# Mutating a nanobody against a Tim44-like domain

The target is a Tim44-like domain-containing protein from Alphaproteobacteria, possibly just one domain of it. The site combines a strand and its neighbours with a patch of helix and loop. The binder is a 122-residue nanobody, numbered sequentially along the chain rather than by an antibody scheme. All structures and outcomes here are computed, so real binding may differ.

Target sequence: MNDKSFSEESFLKGAKKAFKIIVSSYKENNINEARNLLSPKVFDAFQGETSLGGNNLKSFQITELKASVIKIEVIKKIAKIKVLFESSQRSLFEKKTETLNVKDIWTFEKIIESNNPNWVLAEVTTE

Starting nanobody: QVQLQESGGGLVQAGGSLRLSCAASGRTDGIKLMGWFRQAPGKEREFVAAVRLSTGTLYNADSVKGRFTISRDNAKNTVSLQMNSLKPEDTAVYYCAATRGAPPNPYNDYYWGQGTQVTVSS

Computed backbone of the complex, before any changes:
């Protein structure tokens, strides 16, 4: 993407913020709080899965988070950025604390001609 | 009904490597997560690593970070665990696990394999 105002550092700061909101909302069975960050396709995918594990969770925290750009491309008028997230996620259940190291590959999209400056999460598959 | 078949366990010296494999068969529709737990004598079964089948998201426990890598084979419903830099503390029975729940959660309903012994000598 050849946008003169684009900054990878600034983009990744926003992407990390979005990751925290989306993952926490998903874990807490409250994905509606993150709807404006998600494409309809990804929202539907997360909503279909949120009921399975959240009822036993007492608290959730992302204790470490790294993000790096894997690929940037522009196809027609859509900018796409593929990001690798590496996080440490701590979950407290009734009698157990669990810390997981997690690797996610997410694709964010933005329509270049739109007055909407916001990136949305459009793909969550590793392909 | 889901059946899980592990392979690859054995005896290895500290610092060595082993690769575990697990194949799922039977009624595997709806399985969203496959991975590995382990249980040492006198201890509770603990999570090791898992992969979310729909997204490829990888999970591992702190105790094996940087040493164990879970991967999904080209064959459907097969996962492998590459275990490097093995320590005597890694000695345990390793169980393949599968569930319709995601992400990893102690309260998920897991299907379990029979287990494969991994023994790491000092």
């Amino acid at each position: 993407m050849n946008d003169k105002s684009f900054s990878e550092e600034s983009f990744l700061k926003g992407a990390k913020k979005a990751f925290k909101i989306i993952v926490s909302s998903y874990k807490e069975n409250n994905i509606n709080e993150a709807r404006n960050l998600l494409s309809p396709k990804v929202f539907d995918a997360f909503q279909g899965e949120t009921s399975l594990g959240g009822n036993n969770l007492k608290s959730f925290q992302i204790t470490e988070l790294k993000a790096s750009v894997i690929k940037i491309e522009v196809i027609k008028k859509i900018a796409k950025i593929k990001v690798l997230f590496e996080s440490s996620q701590r979950s407290l259940f009734e009698k157990k604390t669990e810390t997981l190291n997690v690797k996610d590959i997410w694709t964010f999209e933005k329509i270049i001609e739109s007055n909407n400056p916001n990136w949305v999460l459009a793909e969550v598959t590793t392909e | 009904q889901v059946q899980l078949q592990e392979s690859g366990g054995g005896l290895v010296q500290a610092g060595g490597s082993l690769r575990l494999s697990c194949a799922a068969s039977g009624r595997t529709d709806g399985i969203k997560l496959m991975g590995w737990f382990r249980q040492a004598p006198g201890k509770e079964r603990e999570f090791v690593a898992a992969v979310r089948l729909s997204t490829g998201t990888l999970y591992n426990a702190d105790s094996v970070k940087g040493r164990f890598t879970i991967s999904r084979d080209n064959a459907k419903n097969t996962v492998s665990l590459q275990m490097n830099s093995l320590k005597p503390e890694d000695t345990a029975v390793y169980y393949c696990a599968a569930t319709r729940g995601a992400p990893p959660n102690p309260y998920n309903d897991y299907y379990w394999g029979q287990g494969t012994q991994v023994t790491v000598s000092s």

At the start, binder L58 and N60 pair backbone to backbone with target K103 and N101, like adjacent strands in a sheet. The binder's CDR2 also reaches target Y26, E49 and D104, while its CDR3 lies against target K27, F93 and L100. Each round mutates the running best, initially this design, and is compared with it.

## Round 1

A102->S, P103->S and N105->R together are predicted to be strongly deleterious. In CDR3, binder R105 still rests on target F93, but S103 only grazes target K27, where proline sat snugly. Binder R52 also loses its hydrogen bond to target Y26 and its salt bridge to E49. Removing the proline may loosen the loop. The starting design stays.

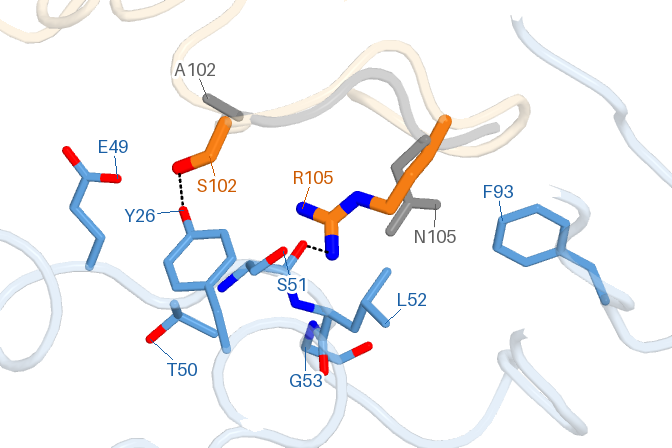
N105->R and A102->S near target Y26, E49 and F93, with old side chains gray, new ones orange and target residues blue. These views use one predicted model apiece and draw its polar contacts as dashes; the discussion ignores those that don't recur across predictions.

## Round 2

G56->S in CDR2 with Y107->I in CDR3 is expected to hurt badly, and is dropped. The model cannot place this variant reliably. Binder Y107 had lain against target N56 and F93, and G56 skimmed target T126. Either losing the ring or restricting the glycine's backbone could be responsible.

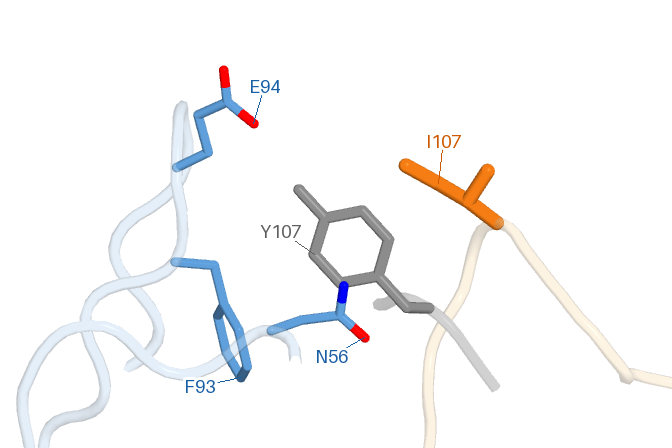
Y107->I by target N56 and F93, overlaid on the earlier pose.

## Round 3

With R52->N, S54->G and A102->G, predicted affinity increases, and this becomes the running best. Binder N52 keeps the hydrogen bond to target Y26 without the salt bridge to E49, so that charge pair appears dispensable. Both new glycines touch the target only lightly. Binder T55 leaves target V124 and T126 for F46, and T57 settles against target D104. Smaller side chains may let the loops seat differently, though no single mutation can be credited.

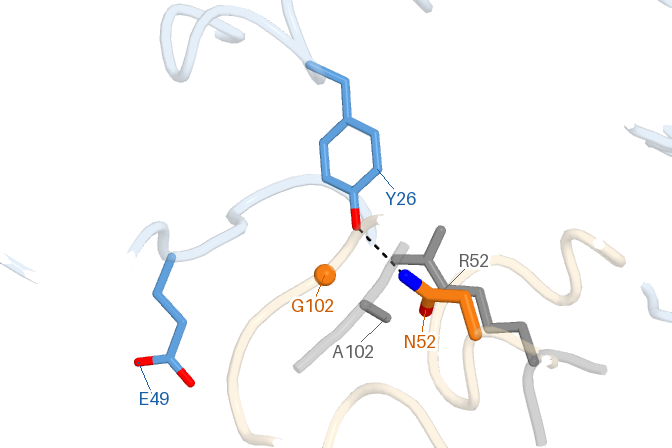
R52->N and A102->G beside target Y26 and E49.

## Round 4

L58->Y plus P106->G is expected to give a much weaker binder, and is not kept. No dependable pose emerges. Binder L58 had paired with and leaned on target K103, while P106 sat against target F93 and K96. Glycine offers neither proline's nonpolar surface nor its stiffness, and tyrosine may crowd the strand pairing.

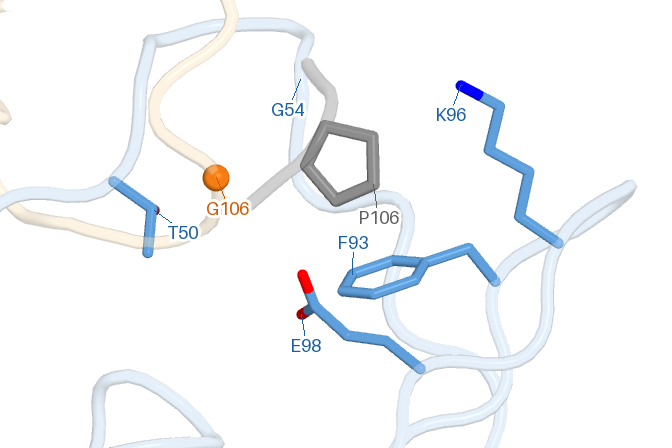
P106->G near target F93 and K96, overlaid on the earlier pose.

## Round 5

The combination T55->I, Y59->N and Y107->S is far inferior by the score, so the running best stands. Its placement is uncertain. The mutations remove the binder's aromatic rings from target V102 (position 59) and from target N56 and F93 (position 107), plausibly costing buried surface. They also alter the threonine lying against target A45 and F46.

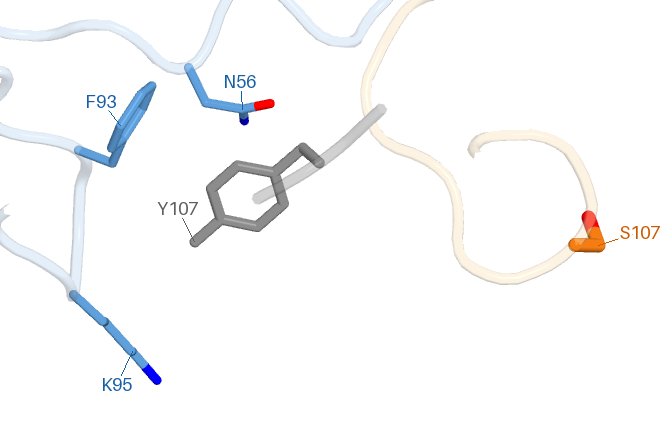
Y107->S near target N56 and F93, overlaid on the earlier pose.

## Round 6

Predicted affinity decreases sharply with T55->G and Y107->L, and both are discarded. Again there is no trustworthy complex. Glycine leaves no side chain to meet target A45 and F46, and leucine puts a purely nonpolar group near target N56. Their separate effects are unknown.

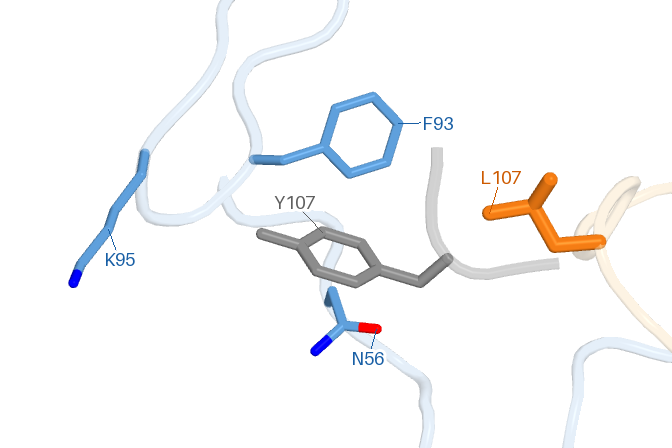
Y107->L near target N56 and F93, overlaid on the earlier pose.

## Round 7

G54->M, P103->L and Y107->Q are predicted to be neutral as a set, leaving the running best unchanged. Binder M54 rests on target A45, and L103 covers target Y26 and K27 as proline did. Binder Q107 trades packing on target N56 and F93 for a hydrogen bond to N56. An aromatic ring at 107 thus seems optional, at least in this combination.

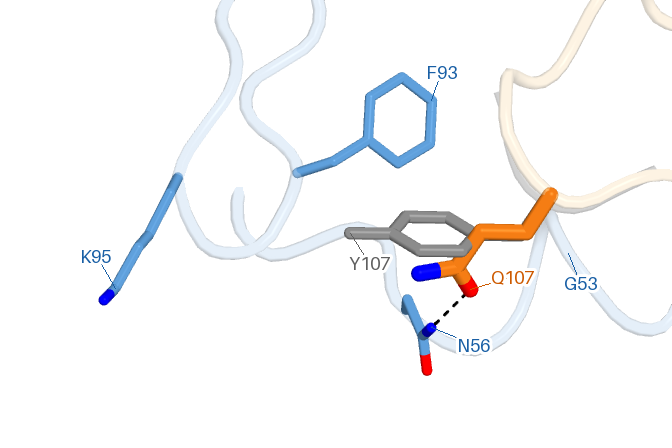
Y107->Q with target N56 and F93.

## Round 8

T57->Y, G102->L and N105->W are expected to hurt greatly, and none is retained. The prediction settles on no convincing pose. All three add bulk: at the binder's hydrogen bond to target D104, beside target Y26 and E49, and against target F93, respectively. Crowding is a reasonable guess.

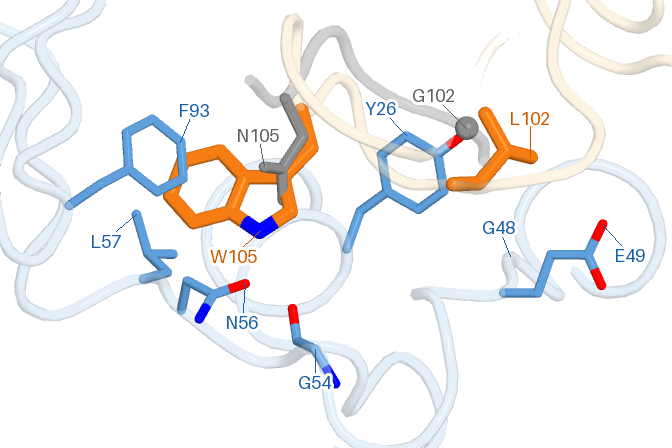
N105->W and G102->L near target Y26, E49 and F93, overlaid on the earlier pose.

## Round 9

T57->S with P103->Y is expected to make a stronger binder, and both carry forward into the running best. Binder S57 keeps the hydroxyl that hydrogen-bonds to target D104. Binder Y103 lies against target K27, T50 and L100, hydrogen-bonds to Q89, and pairs its backbone with T50.

Nearby, the backbone of binder G102 now bonds to target Y26 and T50, and binder N105 bonds to target S51. Tyrosine offers a broad ring, a polar tip and the backbone NH that proline lacks. That makes it the likelier contributor, although it is not tested alone.

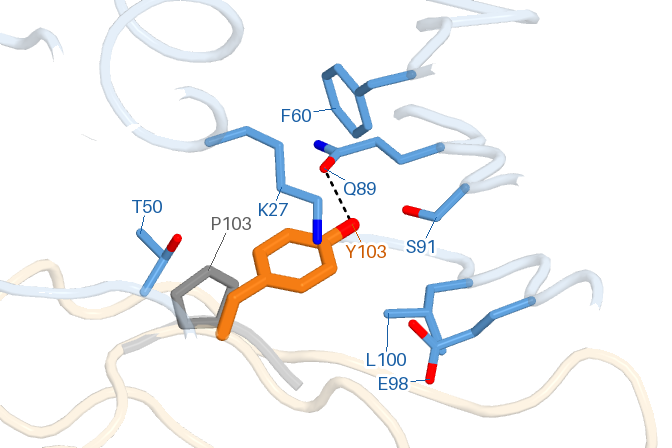
P103->Y among target K27, T50, Q89 and L100.

## Round 10

S57->L, Y103->K and P104->K prove heavily deleterious in the prediction, and are rejected. The variant has no reliable placement. Leucine cannot supply the hydrogen bond to target D104. The lysines replace binder residues that covered target L100 and put positive charge near target K27, which may repel it.

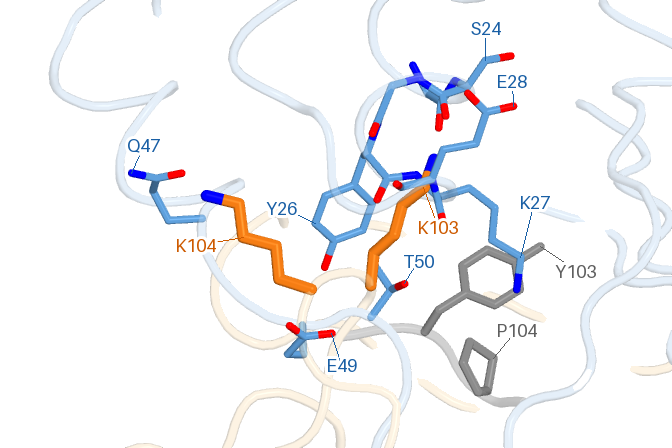
Y103->K and P104->K near target Y26, K27 and T50, overlaid on the earlier pose.

## Round 11

For T99->W with N105->L, predicted affinity decreases steeply, so the running best holds. The nanobody shifts on the target. Binder W99 finds no consistent partner, and L105 gives up target S51 and F93 to merely brush V124. Hydrogen bonds from binder K32 to target Q47 and binder G102 to target T50 disappear. Leucine's inability to bond to S51 may contribute, as may tryptophan's bulk.

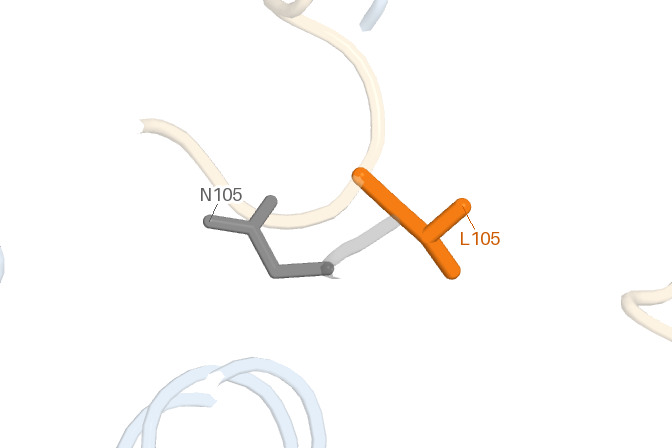
N105->L with the old binder overlaid on the new pose, and no target residue near enough to draw.

## Round 12

L58->M, G101->Y and P104->I yield a design that is inferior by the score and is set aside. Binder M58 keeps its pairing with target K103 and reaches I105 and T126. Binder Y101 rests on target S51 and L52, and I104 still covers target L100. However, binder G102 loses its backbone bonds to target Y26 and T50, and binder K32 loses target Q47. The added packing apparently fails to repay these losses.

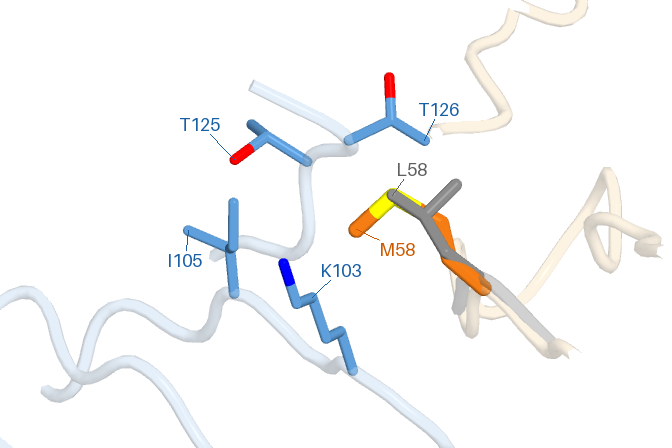
L58->M beside target K103, I105 and T126.

## Round 13

Y107->R and D109->E are expected to make no real difference, and are not adopted. Binder R107 leans on target N56 instead of F93. Binder E109 only skims target L52, where aspartate had a backbone hydrogen bond. As in round 7, a long polar side chain seems acceptable at 107.

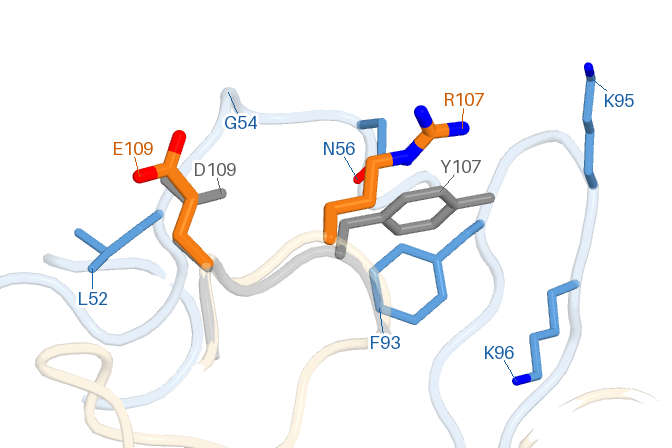
Y107->R and D109->E near target L52, N56 and F93.

## Round 14

The pair G54->N and Y107->F is expected to bind far more weakly, and is dropped. Binder N54 stays marginal, while F107 spreads over target N56, F93 and E94. Yet binder G102 and Y103 lose contacts with target T50, and binder K32 loses its bond to target Q47. Those losses may explain the outcome, but the contacts don't show how these mutations cause them.

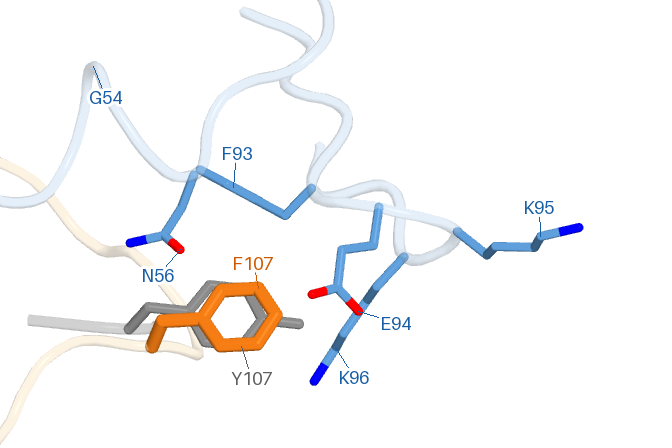
Y107->F with target N56, F93 and E94.

## Round 15

G102->D, Y103->W and D109->S are predicted to be highly deleterious, and the running best remains. Binder D102 touches target Y26 but lacks glycine's backbone bonds to Y26, E49 and T50. Binder W103 covers target K27, S91, F93 and L100 without bonding to T50 or Q89. Binder S109 lets go of target L52. A larger ring seems a poor exchange for this hydrogen-bond network.

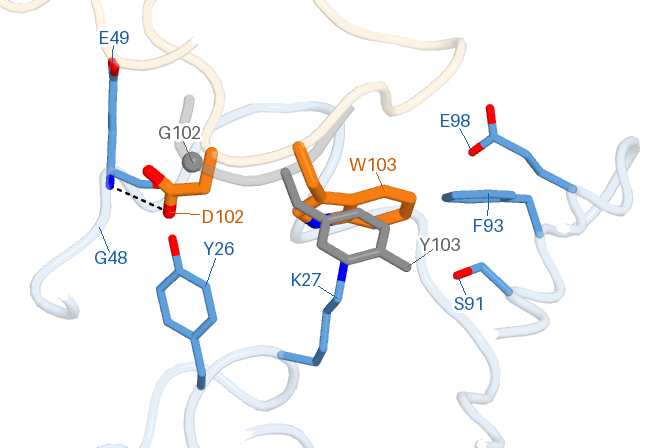
Y103->W and G102->D near target Y26, K27, E49 and F93.

## Round 16

K32->N, V51->W and N105->V are expected to hurt, and are not carried forward. In CDR1, binder N32 rests on target E49 instead of bonding to the Q47 backbone, perhaps because it lacks lysine's reach. Binder W51 makes no lasting contact. Binder V105 keeps target F93, but its side chain cannot bond to S51. Binder G102 also loses its bond to target Y26.

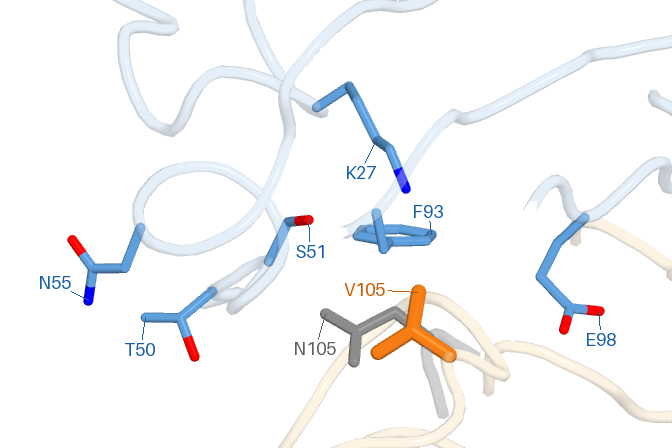
N105->V near target S51 and F93.

## Round 17

With K32->N, G102->S and Y107->F, predicted affinity decreases greatly, and the variant is discarded. No credible pose is found. The mutations shorten the side chain that reached target Q47, add one where glycine bonded to target Y26, E49 and T50, and remove a hydroxyl near target F93. Any of these could matter.

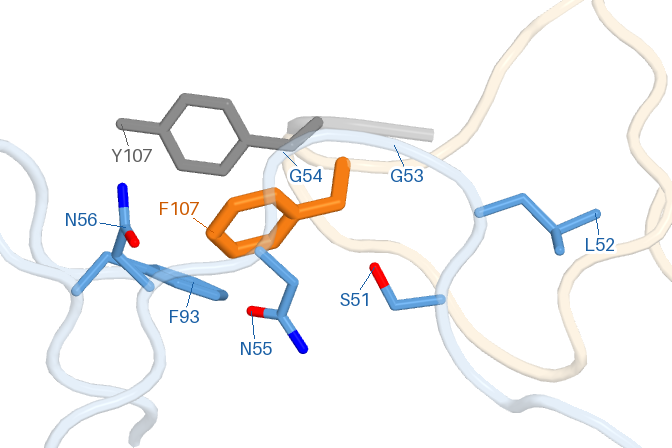
Y107->F near target N56 and F93, overlaid on the earlier pose.

## What this target wants

The overall best comes from round 9 and carries R52->N, S54->G, T57->S, A102->G and P103->Y. It is expected to be a much stronger binder than the start, and its interface is predicted with confidence.

Final nanobody: QVQLQESGGGLVQAGGSLRLSCAASGRTDGIKLMGWFRQAPGKEREFVAAVNLGTGSLYNADSVKGRFTISRDNAKNTVSLQMNSLKPEDTAVYYCAATRGGYPNPYNDYYWGQGTQVTVSS

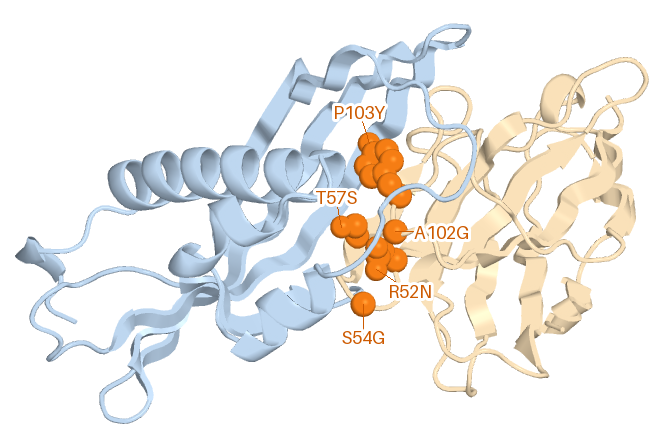
The final complex, with the target pale blue, the binder pale orange and side chains that differ from the start as orange spheres.

Because mutations always come in groups, preferences at single positions are inferences. Along the target strand, the predictions favor keeping the backbone pairing of binder L58 and N60 with target K103 and N101, with binder Y59 against target V102. They also favor a small hydroxyl side chain at binder 57 for target D104, threonine at 55 against target F46, and asparagine at 52 for target Y26.

At the target loop from Q47 to L52, the predictions favor hydrogen bonds, many involving backbone. Binder 102 fares best as glycine, and 103 as tyrosine, which covers target L100 while reaching Q89. Binder K32 supplies the reach to target Q47, and N105 a small amide for target S51. The binder's prolines at 104 and 106 cover target L100 and F93. Binder 107 appears to accept glutamine or arginine as well as tyrosine, whereas every variant with a purely nonpolar residue or serine there fares poorly.

The predictions disfavor bulk at binder 57 and 102, large or nonpolar replacements for N105, and extra packing gained at the cost of hydrogen bonds to target Y26, Q47 and T50.